Mutating a nanobody against a Pedobacter lipocalin-like protein

The starting design was a 113-residue nanobody modelled against the strands and loops of a lipocalin-like domain-containing protein from Pedobacter. Every structure here was computed rather than measured, as was every verdict on whether binding rose, fell or held.

Target: MKKQLTFATMLLLFMAGIATGCKKETGADRSLKKKIEGKWQVSKVETTIEGTAMTTYTGIPTDFFEFRNDDNDQVEVSIGAQRTLGTYATLANDDLNLSLSGKILKSVVNTITDNKFEFTATVEGSSPKEVRKYYLSR

Starting nanobody: EVQLVESGGGVVQPGGSLRLSCVASRIIFSIRLMAWYRQTPGNQRDWLATINRKGFADYADSVKGRFTVSRDNAKNTVYLQMNSLRPEDTALYYCRDLYRDYWGQGTLVTVSS

Co-folded model of the target and the binder:
């Protein structure tokens, strides 16, 4: 009787720990979401197409990313004259996927602070491979 | 372990319709960014559509207006309604969880007369 009660108690605690702590989809992948919410100015975008030299786009004051804080997982992007409303998902490893303008940007977060957000995005399915490094600030 | 299982594939005549389903298990489906892809022999998988947890959807130009992605969070299921099917839509169709980068095994769609 002692062992069965202890086992049941340990099982409940163990299941609760498993539900909150491991590879389960918990709030851990939402910590990046809190950090990136809001508006960011685009400082520059570096683009590398495989087999070619890197090119640089310098941001202008009207360029932005806005990760909307309305819990709809939407991001609005304005670069140059183009505006796009897309979606995003933060990953368990604190990386980022964006769905914008009919493309998936598989992204690795390089820097995230209160006033800098830099990430490297691979344009999925691009051939030759296209990689973009975004430098955002606020 | 996590599973994404596609179904609803089959043989259909040009101009016909099919509805694909992808049932997810062992994930918190309601928070997922889900997508549909297809693959023809000798080619990489092509993105078709994405749907976020709130039902916002986006489509590849090649299927826009013919295909509709939807989801039922209570059933852990994402759907692809395919209308006005063409022979070039013949492919293996995959669902994908873009949140964790999981893939299904695929369901075959054949469009032929």
């Amino acid at each position: 009787m002692k062992k069965q009660l202890t086992f049941a108690t340990m099982l409940l605690l163990f299941m609760a720990g498993i539900a909150t702590g491991c590879k389960k989809e918990t709030g851990a992948d939402r910590s990046l979401k809190k950090k990136i919410e809001g508006k960011w100015q685009v400082s520059k975008v570096e683009t590398t197409i495989e087999g070619t030299a890197m090119t640089t786009y310098t941001g202008i004051p009207t360029d932005f990313f806005e990760f909307r804080n309305d819990d709809n997982d939407q991001v609005e992007v304005s670069i140059g004259a183009q505006r796009t409303l897309g979606t995003y998902a933060t990953l368990a490893n604190d990386d980022l996927n964006l769905s914008l303008s009919g493309k998936i940007l598989k992204s690795v977060v390089n820097t995230i602070t209160d006033n800098k957000f830099e990430f490297t995005a691979t344009v999925e399915g691009s051939s030759p491979k296209e990689v973009r490094k975004y430098y955002l600030s606020r | 372990e996590v599973q994404l299982v596609e179904s609803g594939g089959g043989v259909v005549q040009p101009g016909g319709s099919l509805r694909l389903s992808c049932v997810a298990s062992r994930i918190i489906f309601s928070i997922r960014l889900m997508a549909w892809y297809r693959q023809t022999p000798g080619n990489q998988r092509d993105w078709l559509a994405t749907i976020n947890r709130k039902g916002f959807a986006d489509y590849a130009d090649s299927v826009k207006g013919r295909f509709t992605v939807s989801r039922d969070n209570a059933k852990n299921t994402v759907y692809l309604q395919m209308n006005s099917l063409r022979p070039e839509d013949t492919a293996l169709y995959y669902c994908r969880d873009l949140y964790r980068d999981y893939w299904g095994q695929g369901t075959l769609v054949t469009v032929s007369s």

Numbering runs sequentially along each chain, without an antibody scheme. The nanobody's CDR2 lay by an acidic target loop, with Arg53 pairing with Asp71 and Asp73. In CDR3, Arg96 and Asp101 formed salt bridges with target Glu124 and Lys106. Between these polar patches, binder Leu33 rested on target Ala89, and framework Trp47 on Gly102 and Ile104.

The first candidate was Y99N in CDR3, where the tyrosine only grazed target Thr90 and Leu91. The model indicated that it would likely bind better than the start, and it became the current lead. Asn99 settled against target Ala89, and binder Asp101 gained a hydrogen bond to target Asn97. The smaller side chain probably let the loop sit more comfortably against the strands.

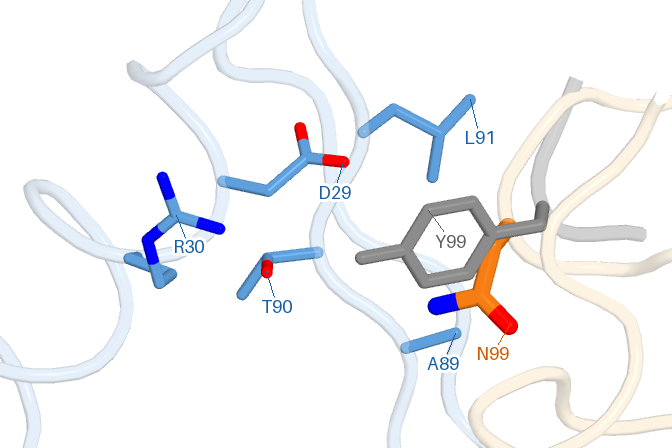
Y99N beside target Ala89, Thr90 and Leu91, with the old side chain gray, the new one orange and target residues blue. Dashes in these pictures mark polar contacts in a single prediction; some don't hold up in repeat predictions, and the text doesn't count them.

Next came R53D/D58A/L98I. In CDR2, Arg53 engaged target Asp71 and Asp73, while Asp58 brushed Gly102; in CDR3, Leu98 lay against Asn97 and Ile104. This candidate fell far below the current lead in predicted binding and could not be placed reliably. Putting an aspartate beside an acidic loop is the obvious suspect, though no mutation was isolated.

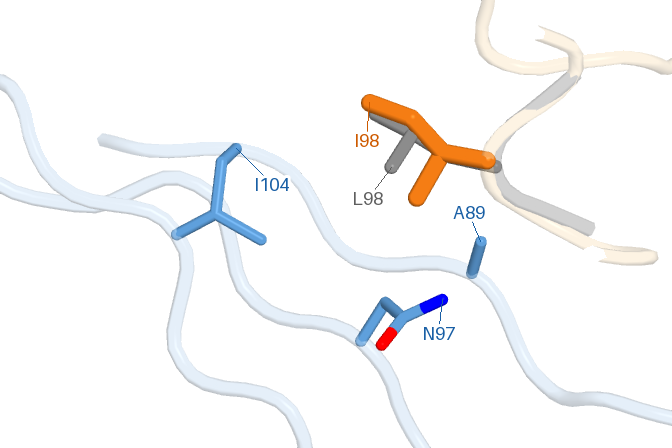
L98I, laid onto the earlier pose, near target Ala89, Asn97 and Ile104.

N52R replaced a CDR2 asparagine that hydrogen-bonded to the backbone of target Asn72 and leaned on Thr87. Binding dropped sharply, per the model, and no trustworthy pose emerged. Arginine may be too long for a spot where a short amide reaches the backbone.

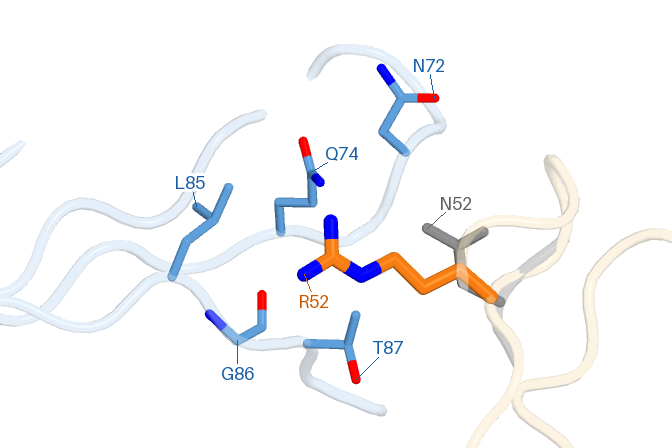
N52R, laid onto the earlier pose, near target Asn72, Gln74 and Thr87.

F56W/L98M/N99R changed CDR2's Phe56, which rested on target Thr87, along with Leu98 on Asn97 and Ile104, and Asn99 on Ala89. With these mutations the nanobody was expected to bind much worse. Its placement was too uncertain to show which change was responsible.

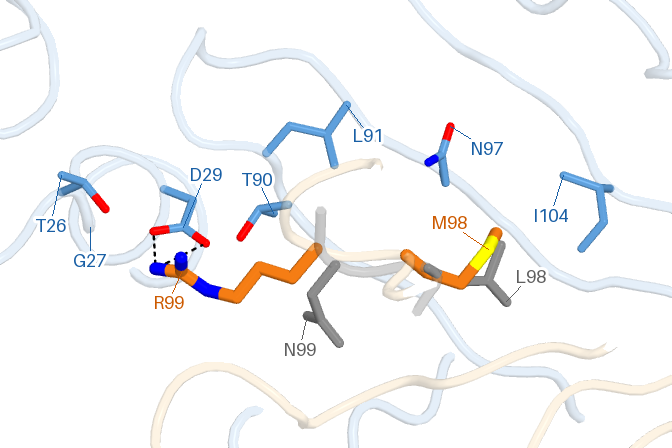
N99R and L98M near target Asp29, Thr90, Asn97 and Ile104.

F56W was then tested alone, enlarging the ring over target Thr87. It outperformed the current lead in predicted binding and was carried forward. The tryptophan spread across target Leu85, Gly86 and Thr87. Glycine has no side chain, so it plausibly leaves a flat patch that a broad ring can cover.

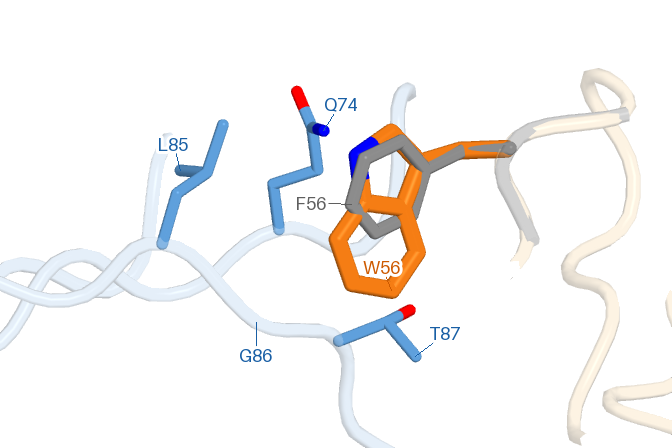
F56W, with the old binder laid onto the new pose, near target Leu85, Gly86 and Thr87.

L98M also ran alone, at a leucine that touched target Asn97 and hydrogen-bonded to it through the backbone. Modelled binding held steady, so the leucine stayed. Methionine kept both interactions and reached Ile104, without evident benefit. That left N99R as the likeliest cause of the F56W/L98M/N99R result.

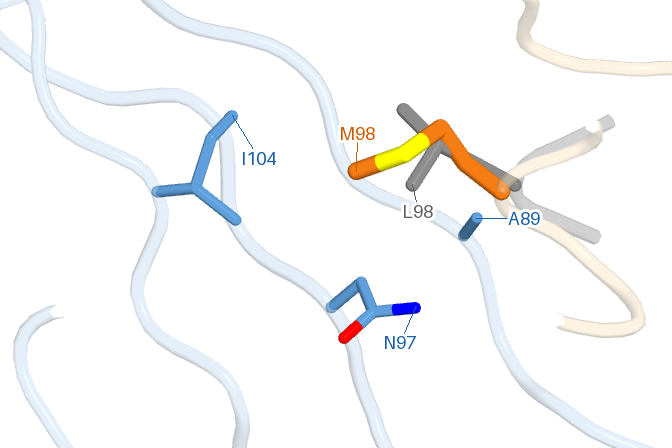
L98M near target Ala89, Asn97 and Ile104.

W56L/D58E/R100K altered the tryptophan over target Leu85 to Thr87, an aspartate now bonded to the Gly102 backbone, and a CDR3 arginine resting on Ala92. The prediction was for much weaker binding. The pose shifted: Leu56 moved to target Asn72 and Gln74, Glu58 bonded to Ser99 and Ser101, and Lys100 found no stable partner. Binder Asp101 also lost its bond to Asn97 and approached the like-charged Glu124. The new bonds apparently did not make up for the disruption, which cannot be assigned to one mutation.

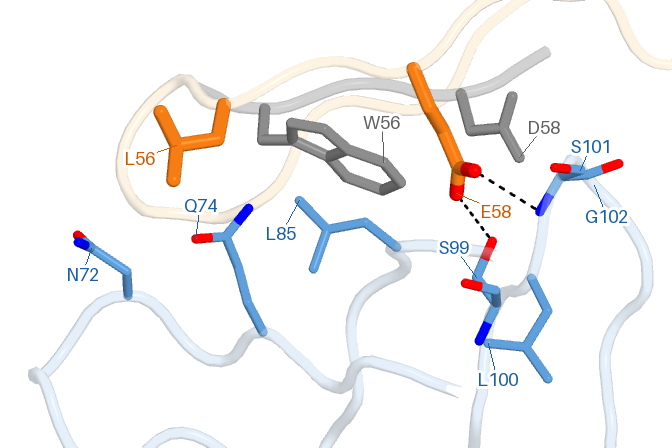
W56L and D58E near target Asn72, Gln74, Ser99 and Ser101.

Y59D swapped a CDR2 tyrosine that only skimmed target Gly102. The candidate roughly matched the current lead in computed binding and was not kept. The aspartate made no lasting contact, suggesting that this position contributes little.

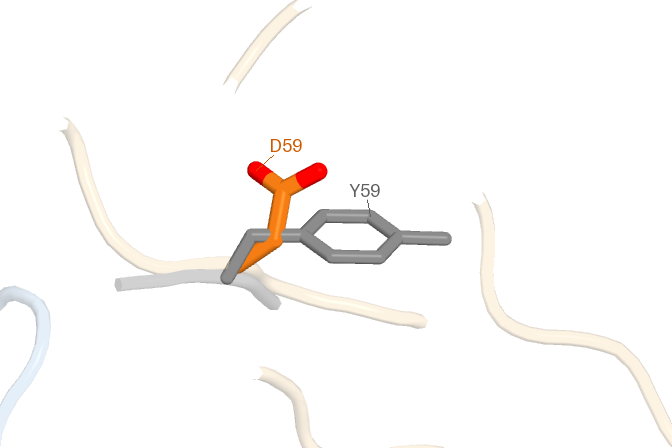
Y59D, with no target residue close enough to be drawn.

D58Y replaced the aspartate that hydrogen-bonded to the backbone of target Gly102. Binding fell steeply in the model. The tyrosine lay on target Gly86 and Thr87 and bonded to the Gly86 backbone, while binder Trp56 lost its contact with that glycine. The two rings seem to have competed for one patch, with the original Gly102 bond sacrificed too.

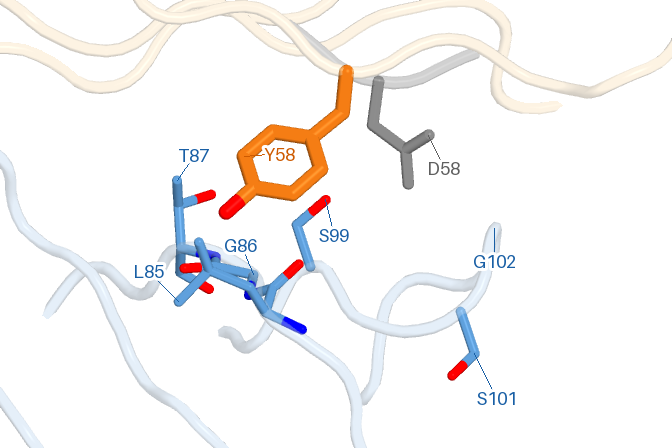
D58Y near target Gly86, Thr87 and Gly102.

W56A cut the ring covering target Leu85, Gly86 and Thr87 down to a methyl group. The nanobody was predicted to bind far worse, and no dependable pose was found. That supports a real role for aromatic packing here.

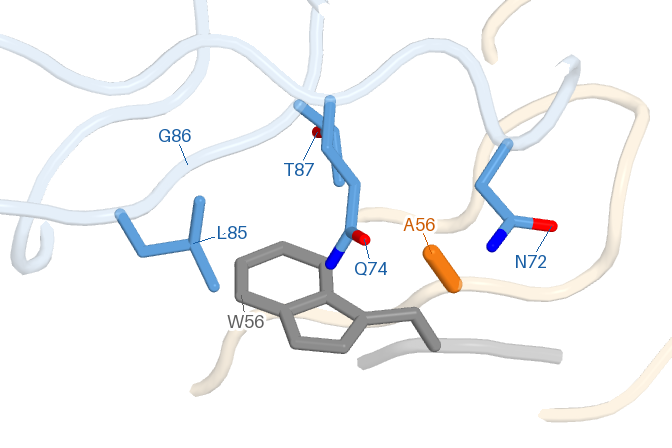
W56A near target Leu85, Gly86 and Thr87.

R32F/W56F/R100S combined a change at CDR1's Arg32, which had no regular partner, with changes to Trp56 on the Leu85 to Thr87 stretch and Arg100 on target Ala92. It badly underperformed the current lead in predicted binding. Phe32 and Ser100 made no sustained contact, Phe56 only brushed target Gln74 and Thr87, and binder Leu33 came off Thr87. Thinner packing may explain the drop, but the individual effects remain unresolved.

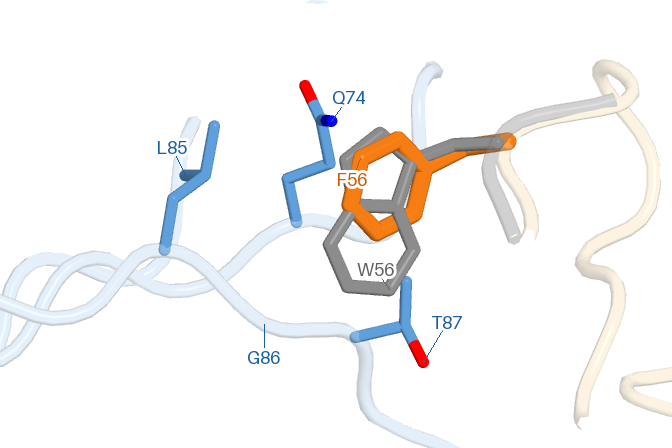
W56F near target Gln74, Leu85, Gly86 and Thr87.

R32K kept the charge at that unpaired CDR1 position. Computed binding was about unchanged, and the current lead stood. The lysine lightly touched target Asp29 and Thr90, and the pose moved, giving binder Lys54 a salt bridge to Asp71 but separating framework Tyr37 from Glu124. Gains and losses may have cancelled.

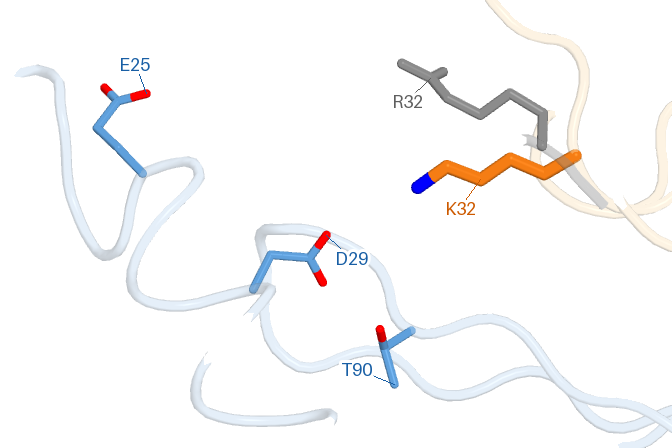
R32K near target Glu25, Asp29 and Thr90.

N52R was tried again with Trp56 present, when Asn52 hydrogen-bonded to both target Thr87 and the Asn72 backbone. It was again expected to bind much worse and could not be positioned with confidence. The repeat strengthens the case for a compact polar residue here.

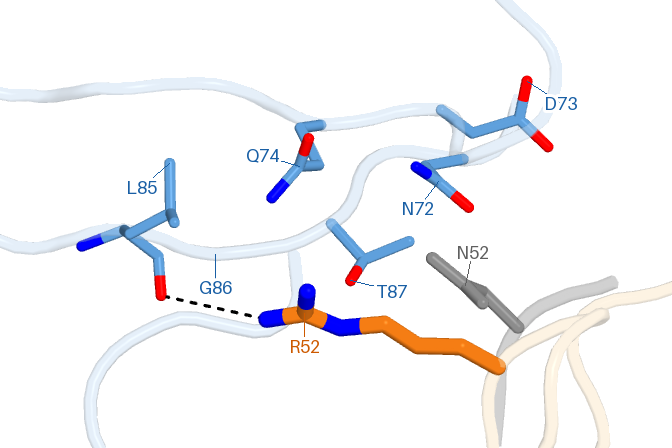
N52R near target Asn72, Asp73, Gln74 and Thr87.

I31D changed a CDR1 isoleucine in glancing contact with target Asp73. The candidate was on a par with the current lead in modelled binding and was set aside. Asp31 had no persistent contact, so its charge was probably too peripheral to matter.

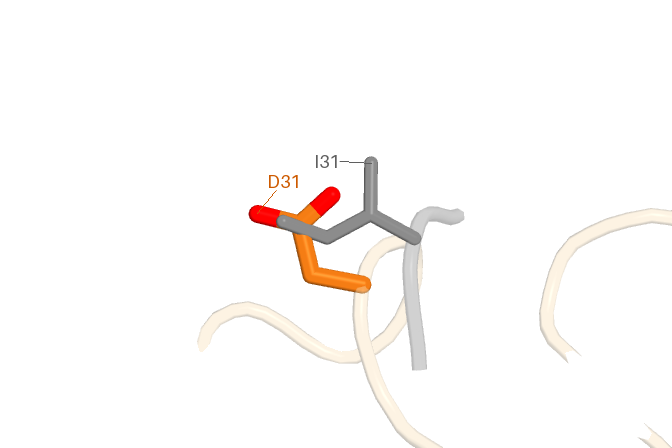
I31D, with no target residue near enough to be drawn.

R53S/L98M/N99Y replaced the arginine paired with target Asp71 and Asp73, the leucine on Asn97 and the asparagine on Ala89. Predicted binding dropped heavily, leaving no credible pose. Since L98M alone had been neutral, the lost salt bridges, the restored tyrosine or both were the probable cause.

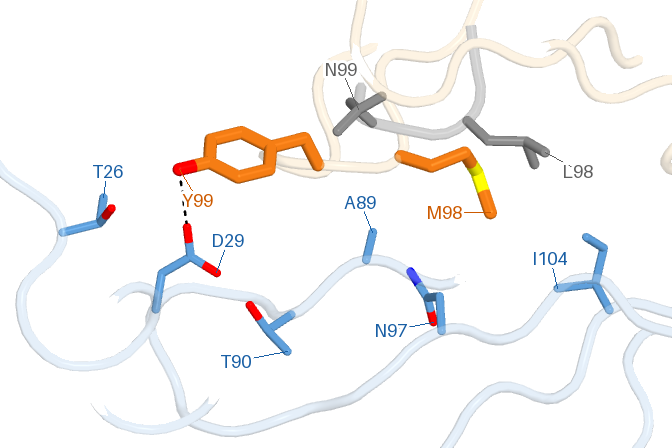
N99Y and L98M near target Ala89, Thr90, Asn97 and Ile104.

L33F enlarged the CDR1 leucine lying across target Thr87, Tyr88 and Ala89. The model made much weaker binding likely. Phenylalanine kept those contacts and added target Ser99, but binder Thr50 lost its own packing on that serine. The ring presumably crowded a site that was already filled.

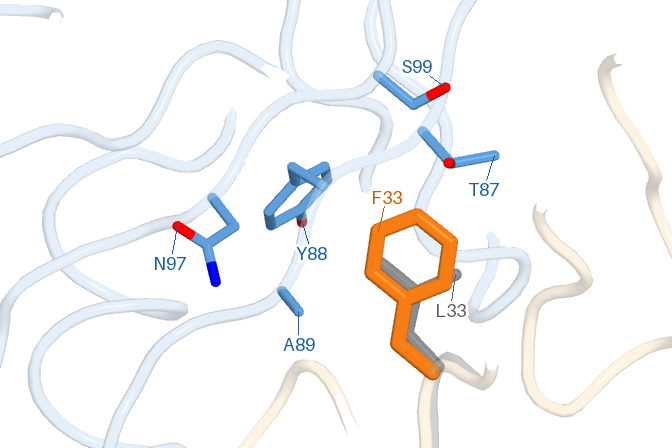
L33F near target Thr87, Tyr88, Ala89 and Ser99.

F29S/L33V/W56F changed CDR1's Phe29, which had no consistent target contact, together with Leu33 on Thr87 to Ala89 and Trp56 on Leu85 to Thr87. It surpassed the current lead in predicted binding and took its place. Ser29 stayed clear of the target, Val33 met Asp73, Thr87 and Ala89, and Phe56 only grazed Leu85 and Thr87. Elsewhere, binder Thr50 reached target Thr87, Asn99 bonded to the Thr90 backbone, and Asp101 packed against Leu91. A smaller residue at 33 may have allowed closer seating, though none of the mutations can be credited separately. Tryptophan at 56 was evidently dispensable in this combination.

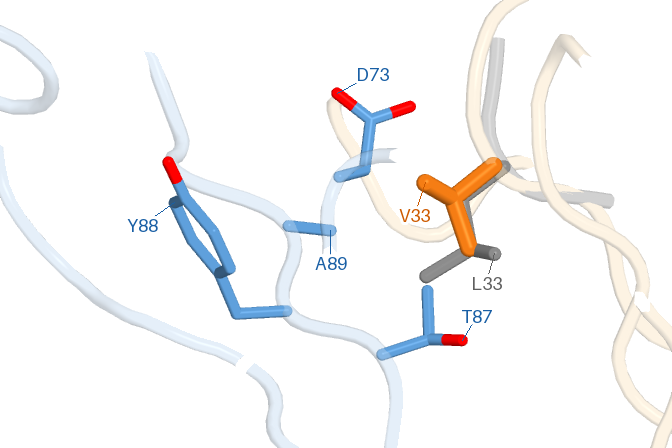
L33V near target Asp73, Thr87, Tyr88 and Ala89.

N99Y replaced the asparagine that now rested on target Ala89 and bonded to the Thr90 backbone. Binding declined sharply, per the model. The tyrosine made hydrogen bonds to target Lys33 and Asp73, but binder Arg53 lost its salt bridge to Asp73, Val33 left Ala89, and Asp101 lost its bond to Asn97. The ring apparently made its contacts at its neighbours' expense.

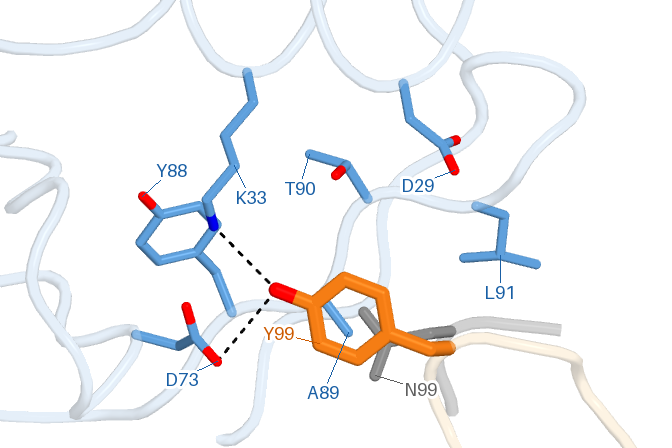
N99Y near target Lys33, Asp73, Ala89 and Thr90.

The best design overall therefore carried F29S/L33V/Y99N, with position 56 back at its original phenylalanine. It was predicted to bind far better than the start, with a confidently modelled interface.

Final nanobody: EVQLVESGGGVVQPGGSLRLSCVASRIISSIRVMAWYRQTPGNQRDWLATINRKGFADYADSVKGRFTVSRDNAKNTVYLQMNSLRPEDTALYYCRDLNRDYWGQGTLVTVSS

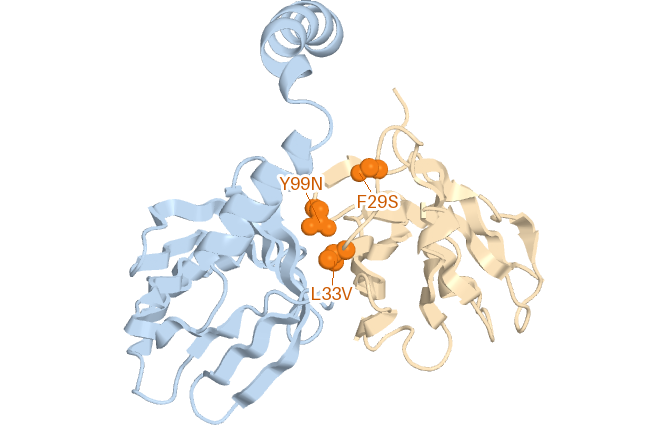
The whole final complex, with the target pale blue, the binder pale orange and side chains that differ from the start as orange spheres.

For this target, the predictions favor modest side chains over the strand carrying Thr87 to Thr90: valine or leucine at binder position 33, and asparagine at 99. They also favor keeping the short, polar Asn52 against the Asn72 backbone and Asp58 near Gly102. Position 56 is where an aromatic ring appears useful. Tryptophan beat phenylalanine as a single mutation, although phenylalanine sufficed alongside Ser29 and Val33.

Around that centre, the preferred models kept complementary charges, with binder Arg53 facing target Asp73, Arg96 facing Glu124 and Asp101 facing Lys106. Framework Tyr37 on Glu124, Trp47 on Gly102 and Ile104, Thr50 on Ser99 and the Leu98 backbone on Asn97 supported the interface. Of these, only position 98 was mutated alone, so the case for the others rests mainly on their contacts. Positions 31 and 59 tolerated aspartate, 32 lysine and 98 methionine, all without predicted gain.

The predictions argue against arginine at 52, alanine at 56 and aromatic rings at 33, 58 or 99, and less firmly against removing the positive charge at 53. On this surface, a larger side chain that added contacts often did so by displacing a neighbour's.